Client: Which surface of the target does the binder cover?

Consultant: The target is a BLUF domain-containing protein from Gammaproteobacteria. The 87-residue minibinder covers a patch of its strands and neighbouring helices. Every structure and binding outcome here is a computed prediction, with nothing measured experimentally.

Client: The target sequence is MPLRAVAYASEATSGLSMDHVDDLARAAARFNFEAGVTGVLLYDGLRFLQYIEGPEDSINVVYSRILSARSHCEVIELGRGRVSGRFFPYWSMRLLWVDDSEIRSVARSNWDGLSRGGALRQLSLVVAPHLG

The starting binder is MIKTRTFEFDDTTFTLIFYSDDKFSVSKIRIETEDGEFEFLIYFPHFDSEEEVEEYLENLTEDDIIKYLKRIFDFFDINADFLEELQ

Backbone model:
């Protein structure tokens, strides 16, 4: 099955509590697990940045749910396309609380061609310190 | 649906292209200037119909667009000196 990926940045709805964001991430993880979707979700208190990967039909369904979610607005698609393999196969959705500078560094990376532009490498560099 | 807004400032022509290609809830913004082009696929959730999207696009003011673009360019660290002059 061909794999596809999507990355986006968005503005979080004002007034989201830490517990609310944790609950949203857990619900997304359950849905993504059933859909065979893996990925990471970055949150800095003001903005989300998310990368998801999986089968095309599953990505279409999951991304449609993301675009309709009331937890954020002004979703800016960073990149979308085919990928030859999973970059984050370990998590159906891993939420990481990051700094504003970390989200900006990933968003400002080159997302053209997804893996060719280096953005996924930069995302991996941001993710790695939070795993430990 | 496609709507286009054009601004001219000094030696730069600045064109925003608004697309609505989903049935009910999503718009896209593509920005073209004489000195380069920027494309942002921006989804505006919470529209329930094509009529709501059209109303939103018709009610956007130049000030709304300029404020939004300044936020985007700052977030992506894109040089926006020409936007400072559009206030």
């Amino acid at each position: 099955m061909p794999l596809r990926a999507v990355a986006y940045a968005s503005e979080a709805t004002s007034g989201l509590s830490m517990d609310h964001v944790d609950d949203l991430a857990r619900a997304a993880a359950r849905f993504n697990f059933e859909a065979g979707v893996t990925g990471v979700l970055l949150y800095d208190g003001l903005r989300f940045l998310q990368y998801i990967e999986g089968p095309e039909d599953s990505i279409n369904v999951v991304y449609s749910r993301i675009l309709s979610a009331r937890s954020h607005c002004e979703v800016i698609e960073l990149g979308r396309g085919r990928v030859s393999g999973r970059f984050f196969p370990y998590w159906s959705m891993r939420l990481l609380w990051v700094d504003d500078s970390e989200i900006r560094s990933v968003a400002r990376s080159n997302w053209d061609g997804l893996s060719r532009g280096g953005a996924l490498r930069q995302l991996s560099l941001v993710v790695a310190p939070h795993l430990g | 649906m496609i709507k286009t807004r054009t601004f001219e400032f000094d030696d730069t022509t600045f064109t925003l292209i608004f697309y609505s290609d989903d049935k009910f809830s999503v718009s896209k913004i593509r920005i073209e200037t004489e000195d380069g082009e920027f494309e942002f696929l921006i989804y505006f959730p919470h529209f329930d119909s094509e009529e709501e999207v059209e109303e939103y696009l018709e009610n956007l003011t130049e000030d709304d667009i300029i404020k939004y673009l300044k936020r985007i360019f700052d977030f992506f660290d894109i040089n926006a000196d020409f936007l400072e002059e559009l206030q």

How do they meet?

Consultant: The binder's fourth strand pairs with target V75 and E77. On its second helix, R71 forms salt bridges with target E11 and E74, while F75 and F76 make hydrophobic contacts.

Client: In the first round, does changing the binder's T to S at position 33, I to V at 42 and H to K at 46 make it stick better?

Consultant: No, predicted binding stays roughly level. Binder I42 originally touches target I76, H46 grazes target S68, and T33 has no steady contact. The variant's placement is too uncertain to interpret, and the starting design remains the current lead.

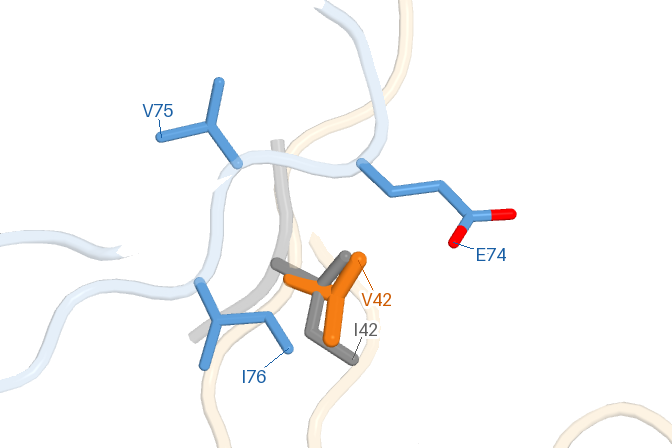
I to V at position 42 beside target E74, V75 and I76, with the old side chain gray, the new orange and the target blue. Here and below, any dashes link polar atoms that lie close in one sampled model; some don't hold up in repeat predictions, and the text doesn't count them.

Client: Would Y to R at position 43 with F to V at 76 tighten or loosen the grip?

Consultant: Loosen it, by prediction. Binder Y43 lies against target L67 and V75, and F76 against target I76, L78 and A107. Losing both rings may cost hydrophobic contact, though no reliable pose emerges.

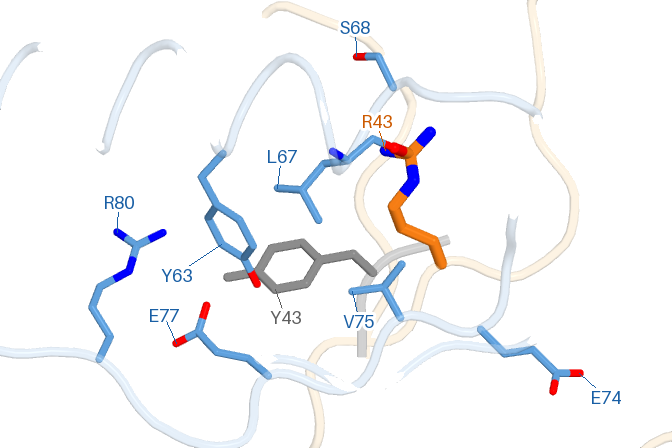
Y to R at position 43, near target L67, V75 and E77.

Client: Does the variant with F to Y at positions 44 and 76 lose affinity?

Consultant: Yes, predicted affinity falls. Binder F44 has no steady contact, but a hydroxyl at 76 could suit its hydrophobic surroundings poorly. The pose is again uncertain.

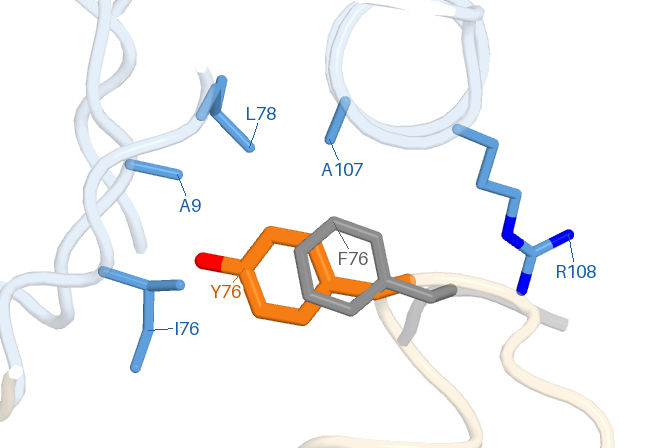
F to Y at position 76, near target I76, L78 and A107.

Client: Do Y to R at position 68 and D to G at 77 make a better or worse binder?

Consultant: A better one, as modelled, and it becomes the current lead. Where tyrosine merely rests against target E74, arginine forms a salt bridge, a plausible source of the gain. Glycine gives up most of aspartate's contact with target R108, and binder I72 now reaches target I76.

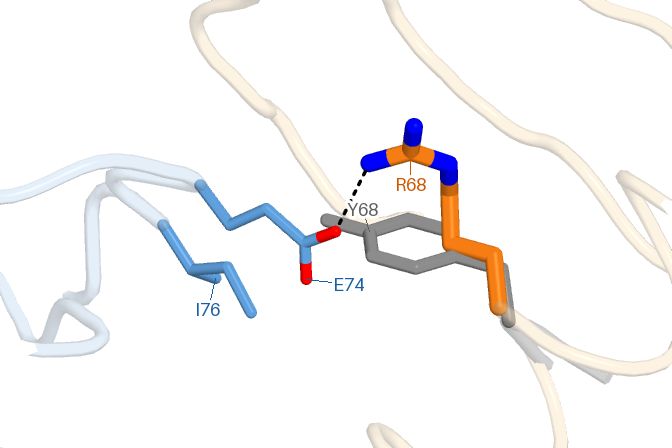
Y to R at position 68, near target E74 and I76.

Client: Do H to P at position 46, I to K at 72 and F to L at 76 improve binding?

Consultant: Yes, greatly, in the prediction, making this the current lead. Binder K72 retains isoleucine's contact with target I76, adds salt bridges to target E11 and E74, and hydrogen-bonds to that E74's backbone. Binder P46 keeps contact with target S68 and adds a backbone bond to target R70. The smaller L76 touches only target I76.

The strand pairing shifts too: binder L41 leaves target E77, while Y43 gains a backbone bond to target E74. Lysine suits this acidic patch, but the three changes cannot be credited separately.

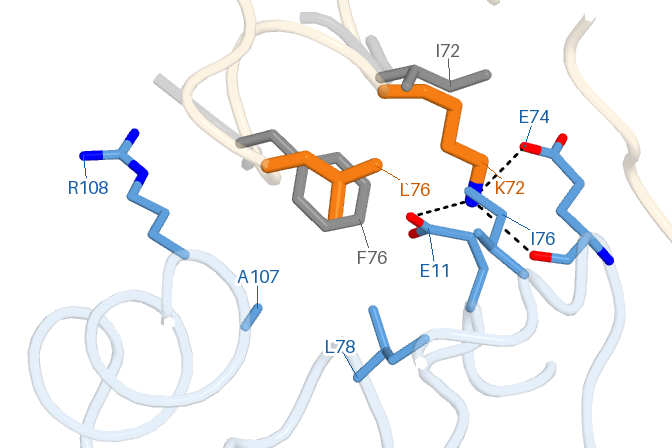
F to L at position 76 and I to K at 72, near target E11, E74 and I76.

Client: Would F to L at position 24, S to N at 25 and E to R at 84 strengthen or weaken the hold?

Consultant: Weaken it sharply, the prediction says. None of the original residues has a steady contact. Binder L24 gains target L67, but Y43 and F44 lose interactions with target E74, and P45 with target C73, suggesting a disturbed strand edge.

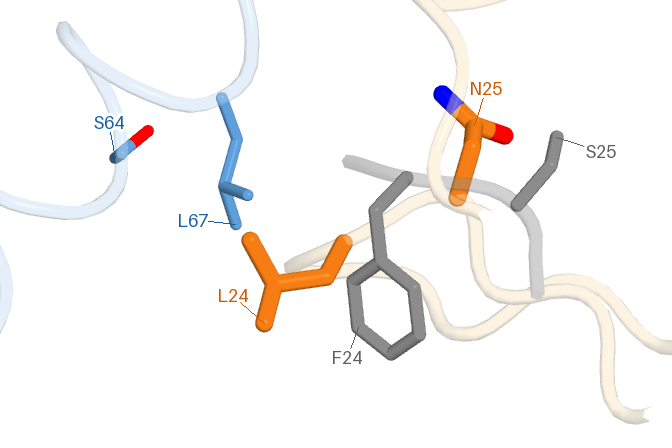
F to L at position 24 and S to N at 25 near target S64 and L67, with the old binder overlaid on the new pose.

Client: Is affinity lost with F to L at position 24, T to S at 33 and P to G at 45?

Consultant: Yes, the predicted loss is large. Binder positions 24 and 33 stay clear of the target. Glycine loses proline's contacts with target S68 and C73, and binder Y43's bond to target E74 disappears, perhaps because the loop is more flexible.

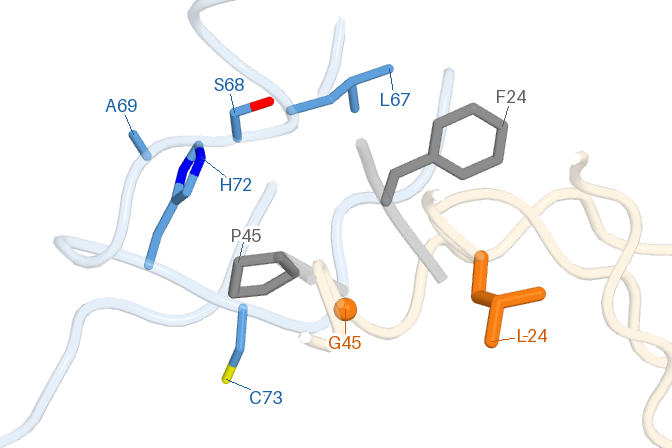
P to G at position 45 and F to L at 24, near target L67, S68 and C73.

Client: Is the binder better or worse with F to L at position 24, E to K at 32 and I to V at 42?

Consultant: Worse, as computed. Binder L24 gains target L67, position 32 stays out of contact, and V42 still meets target E74. These contacts don't explain the decline.

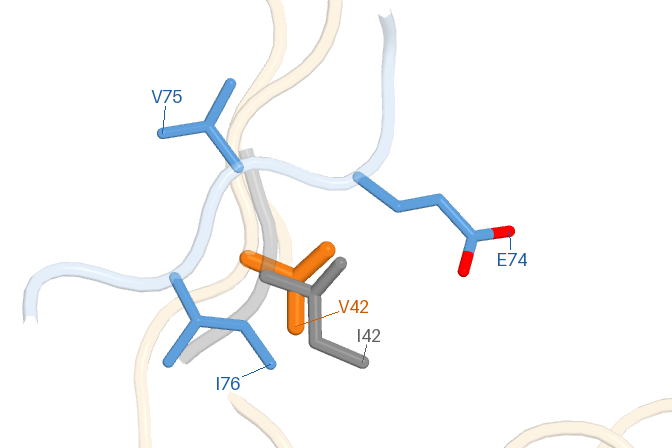
I to V at position 42, near target E74, V75 and I76.

Client: Does it stick better with I to V at position 42 and S to T at 49?

Consultant: No, predicted binding is much worse. The shorter valine only grazes target E74 and V75, and binder K72 loses its backbone bond to target E74. Position 49 touches nothing steadily either way.

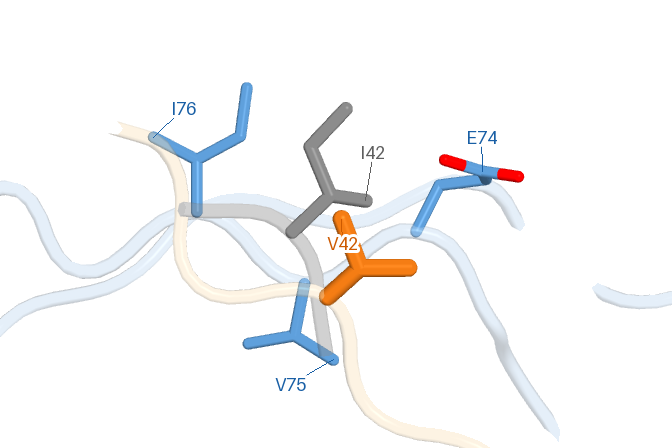
I to V at position 42, beside target E74 and V75.

Client: Would I to A at position 65 and A to V at 80 tighten or loosen the grip?

Consultant: Loosen it considerably, by prediction. Neither position contacts the target, yet binder R68 stops packing against target E74. Altered packing within the binder might shift its helix.

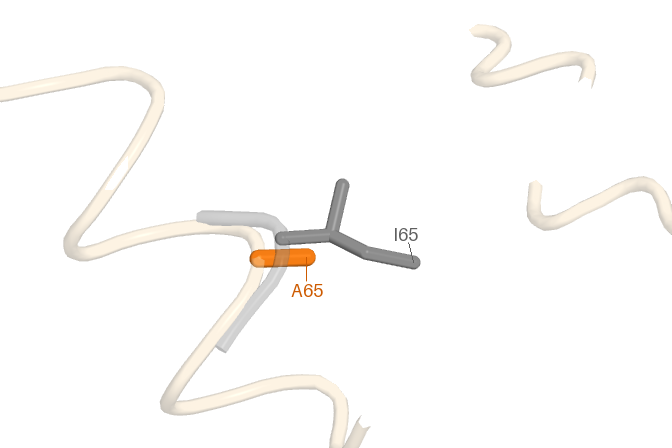
I to A at position 65, with no target residue close enough to draw.

Client: Do F to L at position 24 and D to T at 81 cost affinity?

Consultant: No, predicted affinity is preserved, and the current lead stays. Binder L24 picks up target L67, while position 81 remains out of contact. So leucine alone seems unlikely to explain the earlier losses.

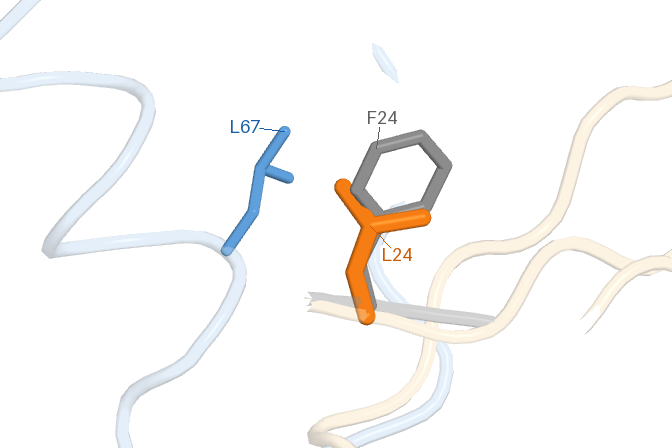
F to L at position 24, near target L67.

Client: Better or worse with I to T at position 2, S to N at 25 and I to V at 42?

Consultant: Far worse, as modelled. Binder positions 2 and 25 stay out of contact, and V42 keeps target E74. However, binder K72 loses its backbone bond, and R71 approaches target R47, where like charges may repel.

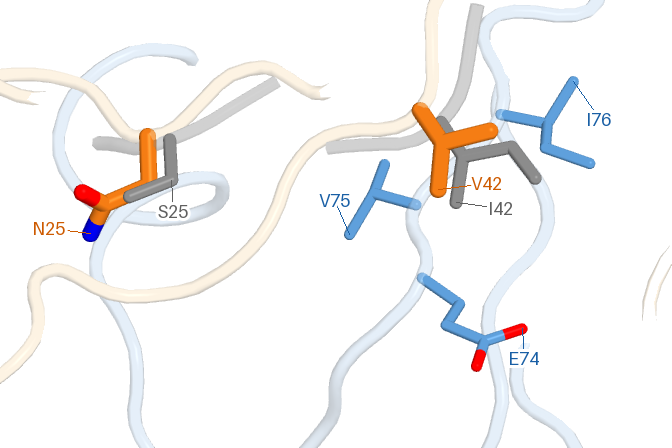
I to V at position 42 and S to N at 25, with target E74, V75 and I76.

Client: Do S to V at position 20 and F to S at 38 help it bind?

Consultant: No, predicted binding drops steeply. Neither touches the target, but binder I42 replaces F40 against target I76. Losing an aromatic ring may unsettle the binding strand.

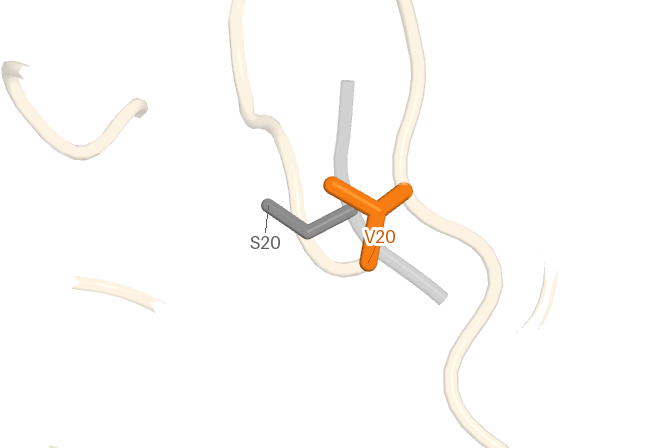
S to V at position 20, with no target residue nearby.

Client: Would F to A at position 75 and L to K at 76 firm up or relax the hold?

Consultant: Relax it greatly, in the prediction. In the current lead, binder F75 contacts target A9, R47, I103, R104 and A107. Alanine probably cannot fill that space, and lysine puts charge beside target I76, though the variant has no dependable pose.

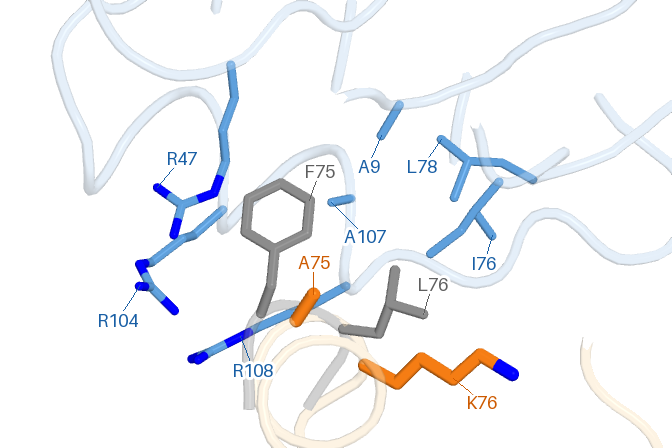
F to A at position 75 and L to K at 76, overlaid on the earlier pose near target A9, I76 and A107.

Client: Does affinity fall with I to V at positions 17 and 42, plus V to A at 53?

Consultant: Yes, predicted affinity falls a long way. Binder V42 still meets target E74, but K72 loses its backbone bond. Positions 17 and 53 make no target contact, so shrinking them may weaken the binder's own packing.

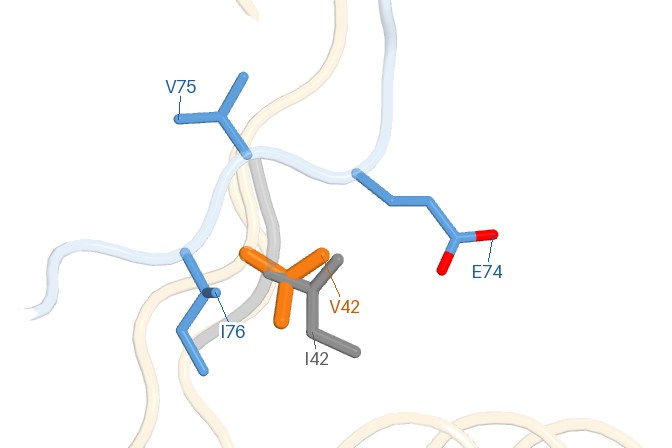
I to V at position 42, alongside target E74, V75 and I76.

Client: Do D to E at position 74 and L to Q at 76 give a better or worse binder?

Consultant: A much worse one, as computed. Binder D74 forms a salt bridge with target R104, and L76 rests on target I76. Longer reach or added polarity could disrupt these, but the new placement is unreliable.

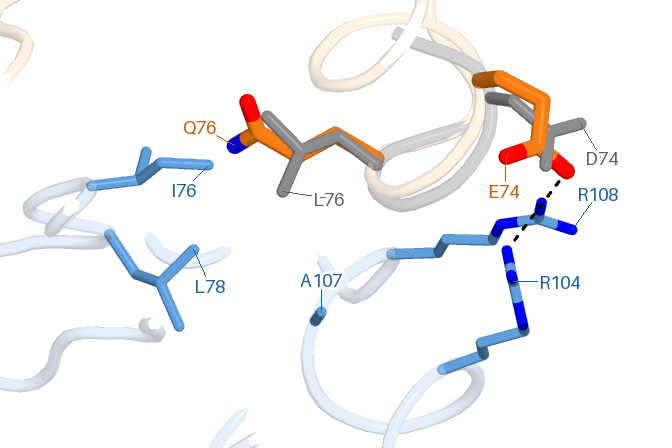
L to Q at position 76 and D to E at 74, near target I76, R104 and R108.

Client: Does it stick better with D to E at position 48 and K to H at 72?

Consultant: No, predicted binding is about equal, so the current lead stands. Binder position 48 loses its salt bridge to target R70, and 72 loses both of its own. Histidine still hydrogen-bonds to target E74 and packs against it and target I76. New contacts from binder P45 to target A69 and binder R71 to target E11 may compensate.

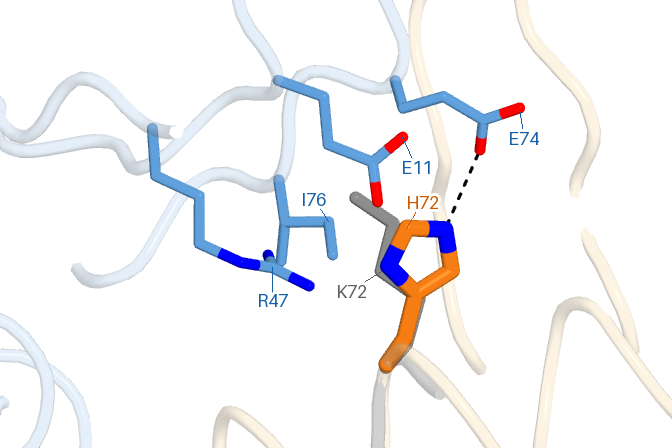
K to H at position 72, near target E11, E74 and I76.

Client: Would T to I at position 4, T to S at 33 and A to V at 80 tighten or loosen the grip?

Consultant: Loosen it markedly, by prediction. None contacts the target. Binder R68 loses its packing on target E74, as in the other round with V80, hinting at an indirect effect.

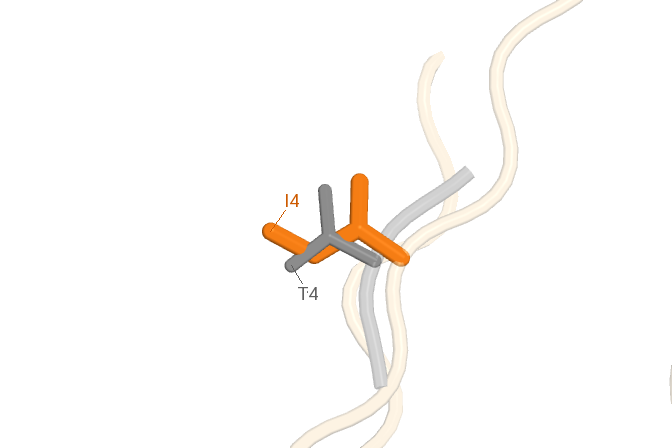
T to I at position 4, with no target residue close by.

Client: Is affinity lost with I to V at position 42 and P to G at 45?

Consultant: Yes, heavily, in the prediction. Binder V42 adds contact with target I76, but G45 loses target S68 and C73. Binder P46 and K72 also lose their backbone hydrogen bonds, again suggesting that proline steadies this region.

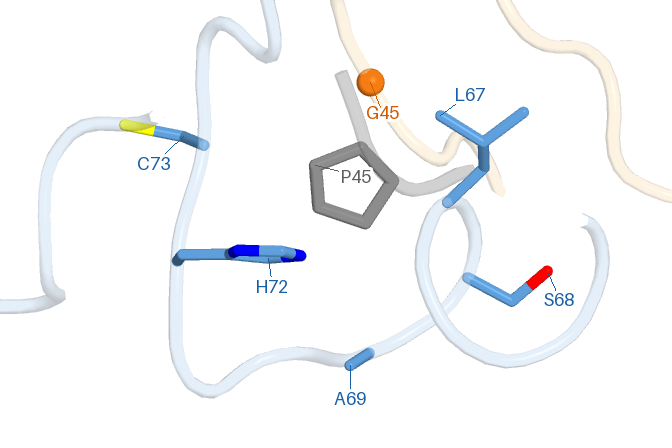
P to G at position 45, near target S68 and C73.

Client: Which design comes out best?

Consultant: The fifth round's, predicted to bind far better than the start, with a confidently modelled interface. It carries P46, R68, K72, G77 and L76.

Its sequence is MIKTRTFEFDDTTFTLIFYSDDKFSVSKIRIETEDGEFEFLIYFPPFDSEEEVEEYLENLTEDDIIKRLKRKFDFLGINADFLEELQ

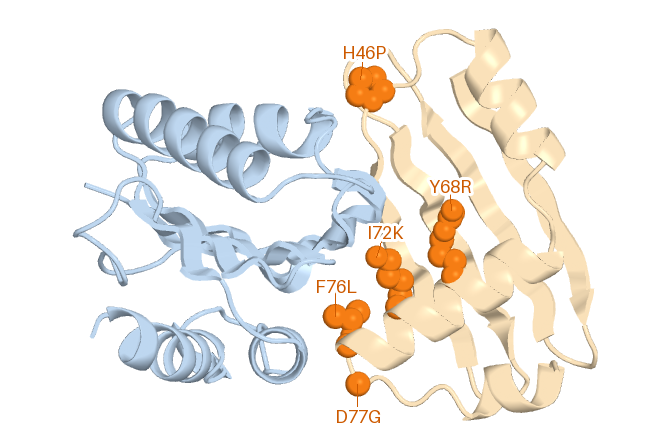
The final complex, with the target pale blue, the binder pale orange and changed side chains as orange spheres.

Client: What does this target want from a binder?

Consultant: The predictions favor positive side chains at binder positions 68, 71 and 72 around target E74 and E11, although histidine at 72 is tolerated alongside E48. They favor strand pairing through binder Y43, flanked by I42, F44 and prolines at 45 and 46. They also favor binder F75's broad ring, hydrophobic L76 against target I76, and acidic D74 facing target R104.

They argue against glycine at binder position 45, polar residues at 76, valine at 42 in the current lead, and shrinking hydrophobic residues that may support the fold. Because changes come in groups, each individual preference remains an inference.